The target was an ATP-cone domain-containing protein from Clostridia.

Target sequence: MKVIKRDGKLQEFDLIKIKTSIHRASCDAMQPLNESDIENVAKSIEKGLKNYQKENIHSDIIQKFVLRELEKQGFKVVAEYYNQGKVNNKKESR

Starting minibinder sequence: NGLDPKEAAKRMLPINRAKFLQHKRVMKKLLKEARAKAKKSKQGRRDLREAKRDDRRTQRRFVAVDRALQAAANQ

All structures and binding effects described here were predicted by computation, and none was measured in a laboratory.

## Mutant 1: L30N

L30, on the binder's first helix, lay against target K19, T20 and H23. With L30N, predicted affinity decreased sharply, and the binder could not be placed reliably. Asparagine is close to leucine in size but polar, so the site probably needed a hydrophobic side chain.

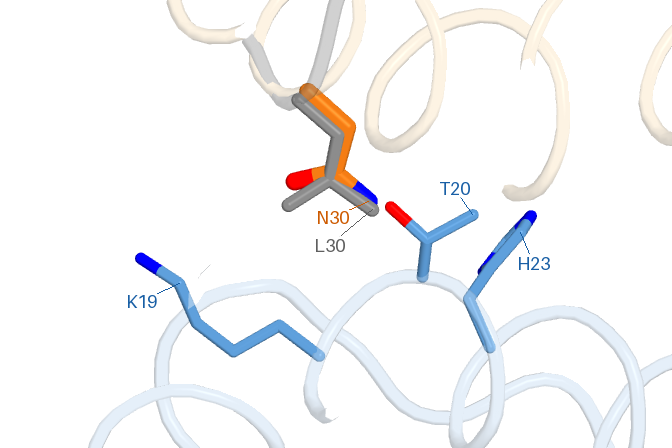
L30N near target K19, T20 and H23, with the old side chain gray, the new one orange and target residues blue. Throughout, dashed lines are the polar contacts of just the one model drawn; the text follows the consensus of the predictions, so the two can differ.

## Mutant 2: K19R/D47Y/F62Y

Binder K19 hydrogen-bonded to the backbone of target M30 and touched P32. On the binder's second helix, D47 formed a salt bridge with target K17 near D14, and F62 touched target M30. The three swaps decreased predicted affinity. R19 kept the lysine's contacts, Y47 met target K17 and hydrogen-bonded to T20, and Y62 added target C27. These contacts did not readily explain the decline.

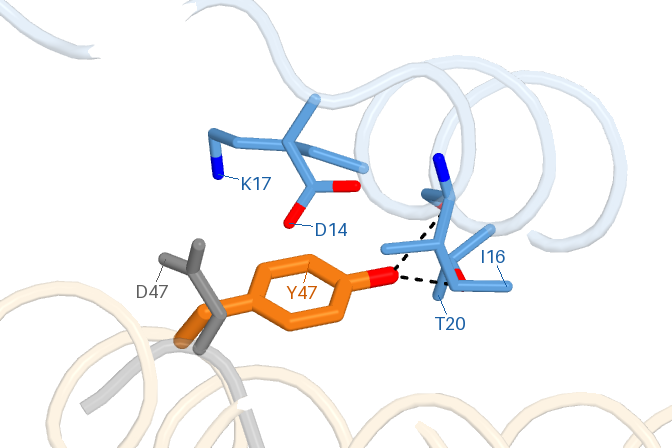
D47Y with target D14, I16, K17 and T20.

## Mutant 3: N16F/L30Q/R61G

Binder N16 grazed target M30, L30 covered target K19, T20 and H23, and R61 paired with target D28. Predicted affinity decreased greatly, and no dependable bound arrangement emerged. Another polar amide at position 30 was a plausible cause, although the other swaps could have contributed.

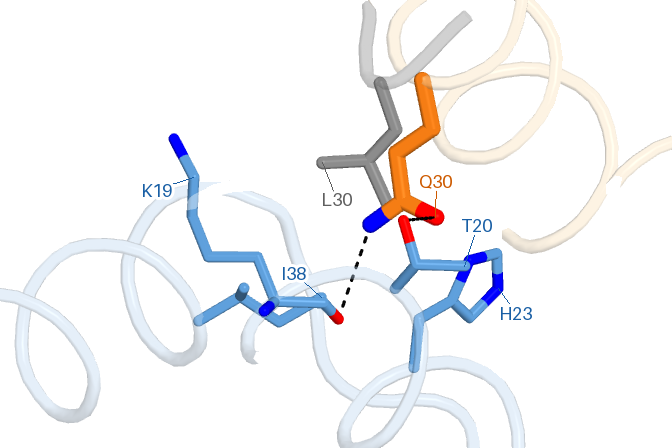
L30Q with target K19, T20, H23 and I38.

## Mutant 4: K29G

Binder K29 formed a salt bridge with target E39. Swapping it for glycine left predicted affinity essentially unchanged, and the swap was not kept. G29 made no lasting contact, and binder L30 lost target T20. The bridge apparently added little, as is common for charge pairs exposed to water.

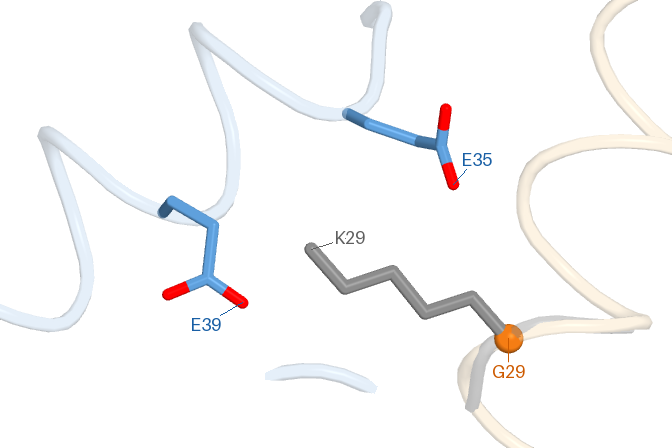
K29G with target E35 and E39.

## Mutant 5: N16W/K19Y/V26Y

Binder N16 brushed target M30, K19 held target M30 and P32, and V26 rested against target H23, N34 and E35. With aromatic residues at all three positions, predicted affinity decreased. W16 lay on target M30, Y19 lost the backbone hydrogen bond, and Y26 reached target I38 and hydrogen-bonded to E39. New salt bridges formed elsewhere, but binder Q22, H23 and L30 each lost a contact, suggesting that the bulky rings had shifted the helix.

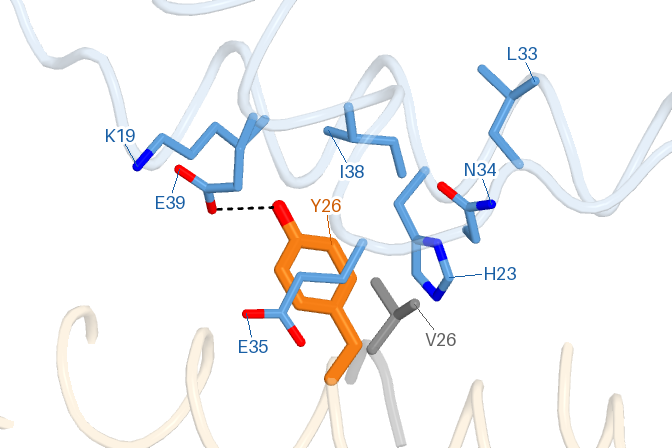
V26Y with target H23, N34, E35, I38 and E39.

## Mutant 6: Q22R

Binder Q22 hydrogen-bonded to the backbone of target P32 and leaned on N34. Predicted affinity increased with Q22R, making this the best design so far. Arginine preserved both contacts and also packed against P32, although binder V26 lost target N34. The longer side chain probably helped by covering the proline while still donating a hydrogen bond.

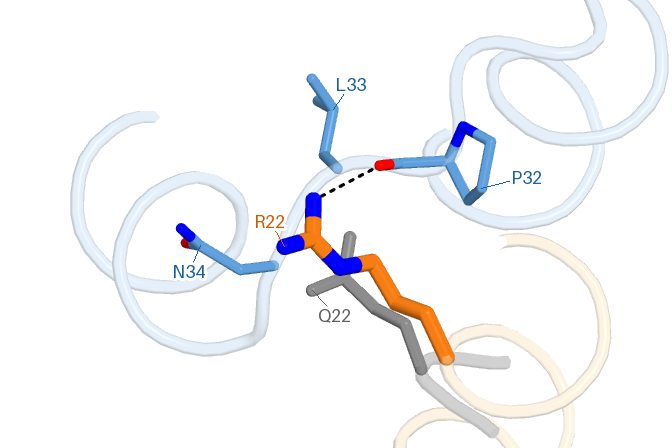
Q22R with target P32, L33 and N34.

## Mutant 7: K19N

In the Q22R design, binder K19 lay across target M30 and P32 and bonded to the M30 backbone. Asparagine brought a large decrease in predicted affinity. N19 retained the hydrogen bond and the P32 contact but no longer packed against M30, and binder L30 lost target T20. Lysine's long hydrocarbon stem or its charge therefore seemed to matter beyond the bond itself.

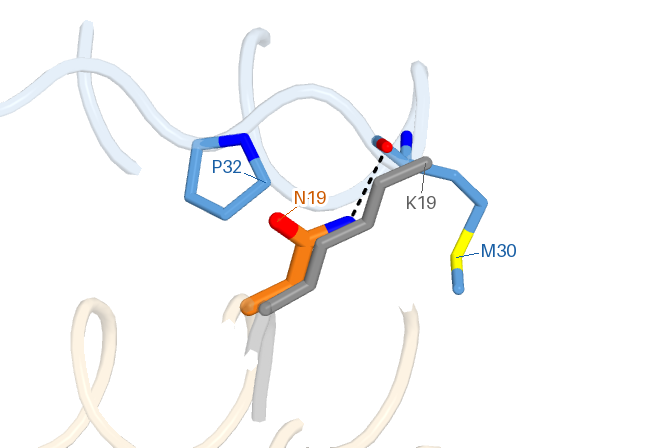
K19N with target M30 and P32.

## Mutant 8: G2N/R25Y/D47Q

Binder G2 sat in a loop without a stable target contact, R25 skimmed target E35, and D47 paired with target K17 beside the negatively charged D14. Together the swaps increased predicted affinity, and all three joined Q22R in the best design so far. N2 remained unengaged, Y25 hydrogen-bonded to target E35, and Q47 rested on target K17. Binder K29 also gained a salt bridge to target E35, and Q43 packed against target E12. Relief of the repulsion from D14 may have helped, but no swap was tested alone.

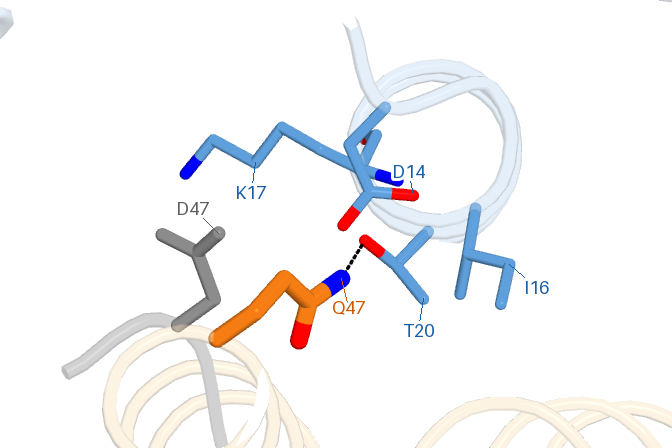
D47Q with target D14, I16, K17 and T20.

## Mutant 9: K29T/R46H/R53M

Binder K29 now paired with target E35, while R46 and R53 made only glancing contact with target Q11 and R94, respectively. Predicted affinity decreased steeply. T29 touched E35 without a salt bridge, and neither H46 nor M53 engaged the target. Losing three positive charges may have mattered, but the contacts poorly explained so large an effect, especially as K29G had been tolerated earlier.

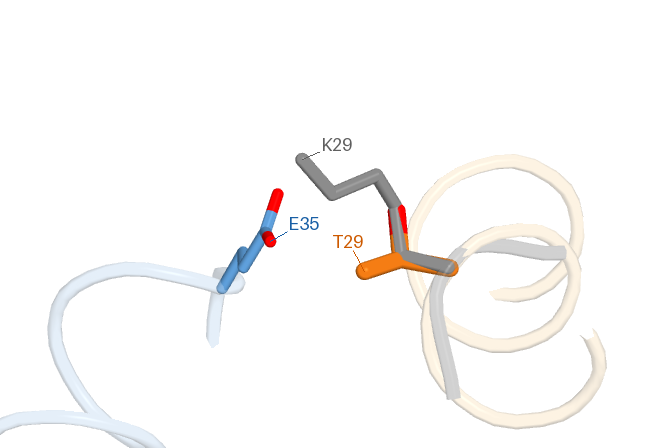
K29T with target E35.

## Mutant 10: V26T

Binder V26 sat against target H23 and N34. Replacing it with threonine decreased predicted affinity. T26 kept only the H23 contact, and binder F62 lost target C27. Threonine has valine's shape with a hydroxyl in place of a methyl, so the site likely preferred a nonpolar surface.

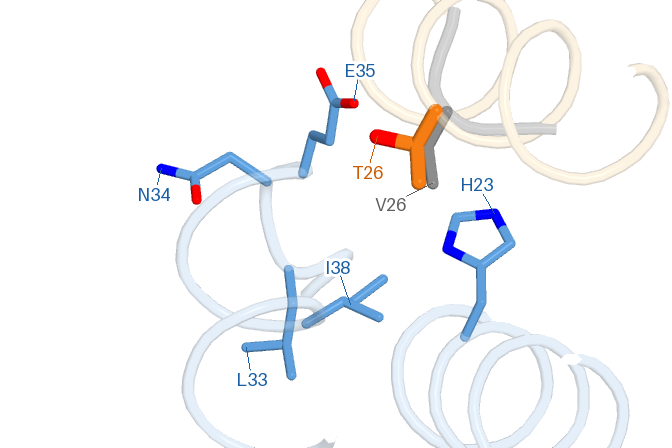
V26T with target H23, L33, N34, E35 and I38.

## Mutant 11: R22F/H23T/E33I

Binder R22 bonded to the backbone of target P32, binder H23 bonded to the target's own H23, and binder E33 paired with target K19 while touching I16. A large decrease in predicted affinity followed. F22 met target L33 and N34, T23 touched target H23 and C27, and I33 stayed on target I16, but the hydrogen bonds and salt bridge were gone. Packing alone apparently could not replace them.

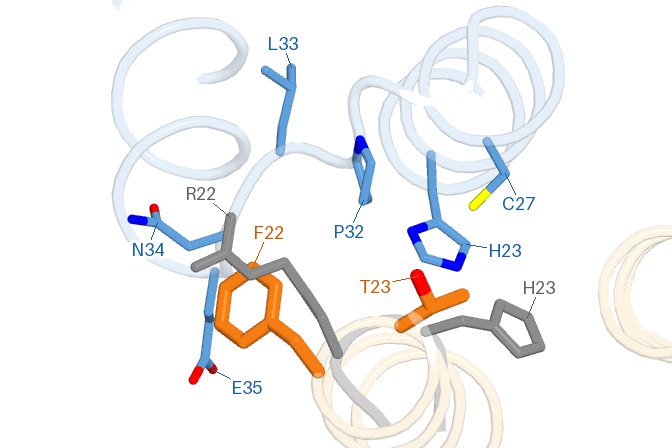
R22F and H23T with target H23, C27, P32, L33 and N34.

## Mutant 12: K19N

This swap was repeated on the design carrying G2N/Q22R/R25Y/D47Q, where binder K19 still held target M30 and P32. Predicted affinity again decreased sharply. N19 touched P32 but this time lost the M30 hydrogen bond as well as the packing, supporting the inference that the position needed reach.

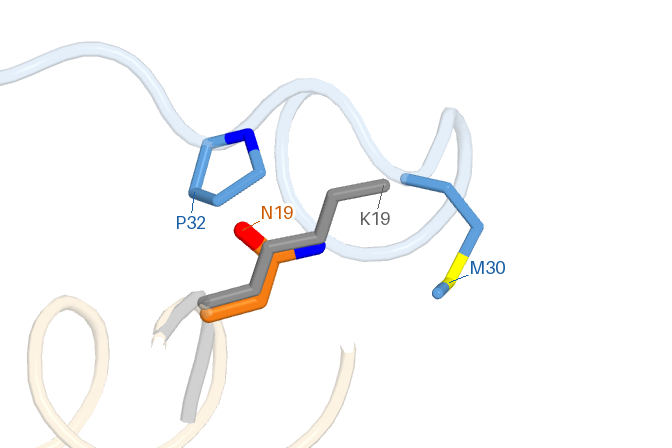
K19N beside target M30 and P32.

## Mutant 13: H23W/K37I/D54Y

Binder H23 contacted target H23 and C27, K37 touched target I16, and D54 formed a salt bridge with target R24. These swaps greatly decreased predicted affinity and left the binder's placement uncertain. Crowding by tryptophan and loss of the charge pair were both possible causes, but they could not be separated.

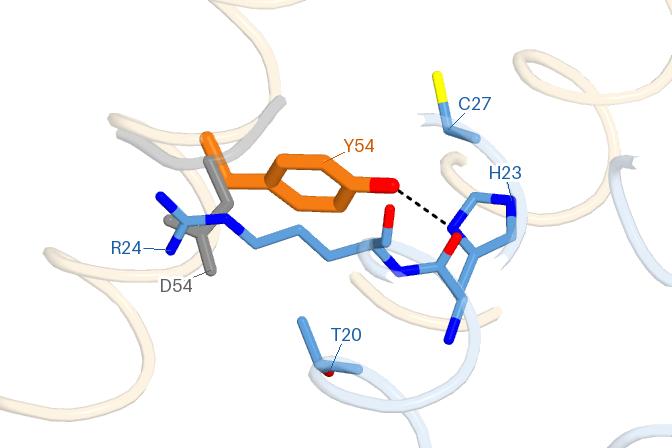
D54Y with target T20, H23, R24 and C27.

## Mutant 14: Q43N

Binder Q43 lay along Q11 and E12 on a target strand, hydrogen-bonding to the E12 backbone. Predicted affinity decreased when it became asparagine. N43 only grazed target Q11, E12 and D14, probably because the same amide on a chain one carbon shorter could not reach the backbone.

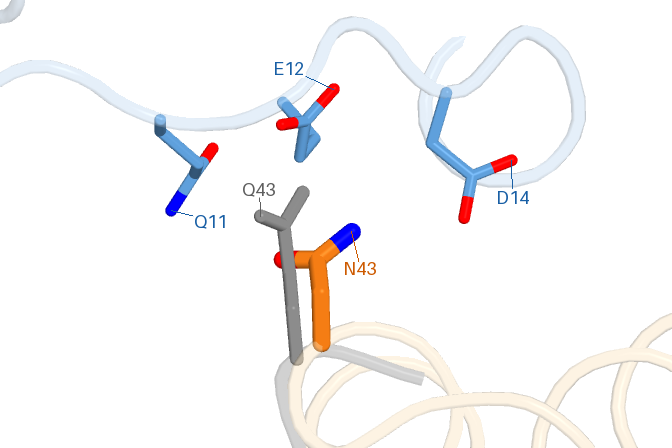
Q43N with target Q11, E12 and D14.

## Mutant 15: Y25R/R57F/R61L

Binder Y25 hydrogen-bonded to target E35, R57 sat near the similarly charged target R24, and R61 held target D28 through a salt bridge and a backbone hydrogen bond. Predicted affinity increased, and this mutant became the best design so far. F57 lay against target R24 and L61 against target M30. The restored R25 only brushed target E35, and binder K29 moved its salt bridge back to target E39. Less repulsion and new hydrophobic packing plausibly outweighed the lost polar bonds, though no single swap could be credited.

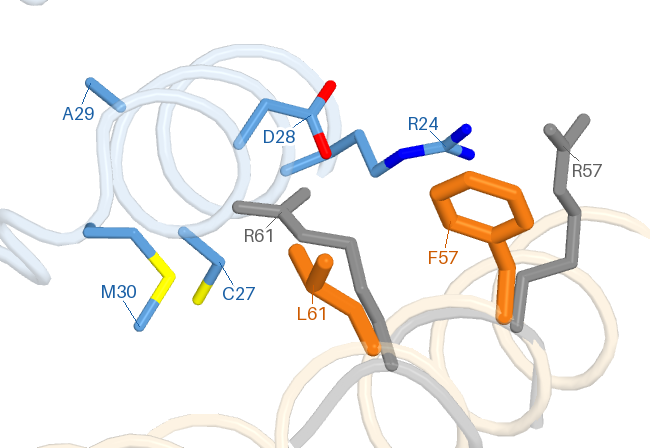
R61L and R57F with target R24, C27, D28 and M30.

## Mutant 16: K19G/R22E/D54N

Binder K19 and R22 bonded to the target backbone at M30 and P32, respectively, and D54 paired with target R24. The combination decreased predicted affinity by a wide margin. G19 scarcely reached target P32, E22 shifted its bond to the backbone of target E35, and N54 held target R24 with a hydrogen bond instead of a salt bridge. Binder H23 and L30 also lost contacts. A looser hold on the target loop and the missing charge pair probably contributed.

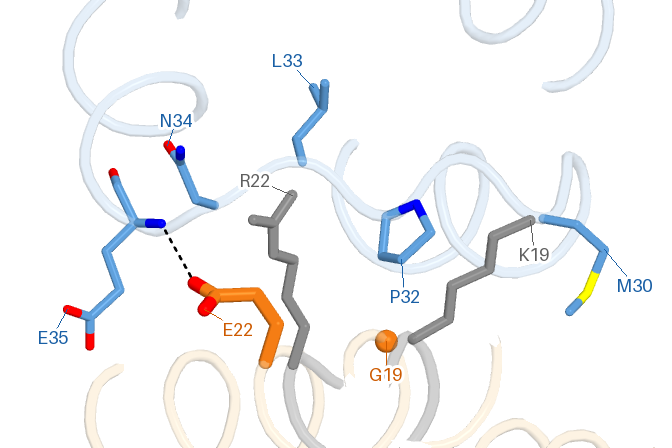
R22E and K19G with target M30, P32, N34 and E35.

## What the target wanted

The best design overall was mutant 15, which differed from the start by G2N/Q22R/D47Q/R57F/R61L. Its predicted affinity had increased greatly over the starting design, and its interface was modelled with confidence.

Final sequence: NNLDPKEAAKRMLPINRAKFLRHKRVMKKLLKEARAKAKKSKQGRRQLREAKRDDRFTQRLFVAVDRALQAAANQ

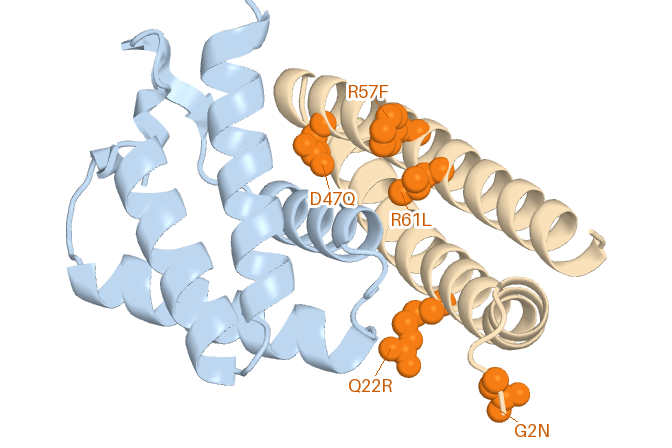
The final complex, with the target pale blue, the binder pale orange and side chains that differ from the start as orange spheres.

On the binder's first helix, the predictions favored long, positively charged hydrogen-bond donors, K19 and R22, against the target loop at M30 and P32. They also favored nonpolar V26 and L30 around target H23. On the second helix, they favored Q43, long enough to reach the backbone of target E12. Single swaps supported each of these preferences.

Combined swaps suggested, less firmly, keeping binder H23 as a hydrogen-bond partner and acidic E33 and D54 opposite target K19 and R24. They also pointed to neutral Q47 near target D14 and K17, and hydrophobic F57 and L61 against target R24 and M30.

The predictions disfavored polar residues at binder positions 26 and 30, shorter side chains at 19 and 43, and probably bulky aromatics in the middle of the first helix's binding face. Additional contacts did not reliably raise predicted affinity, particularly when existing ones were lost in exchange.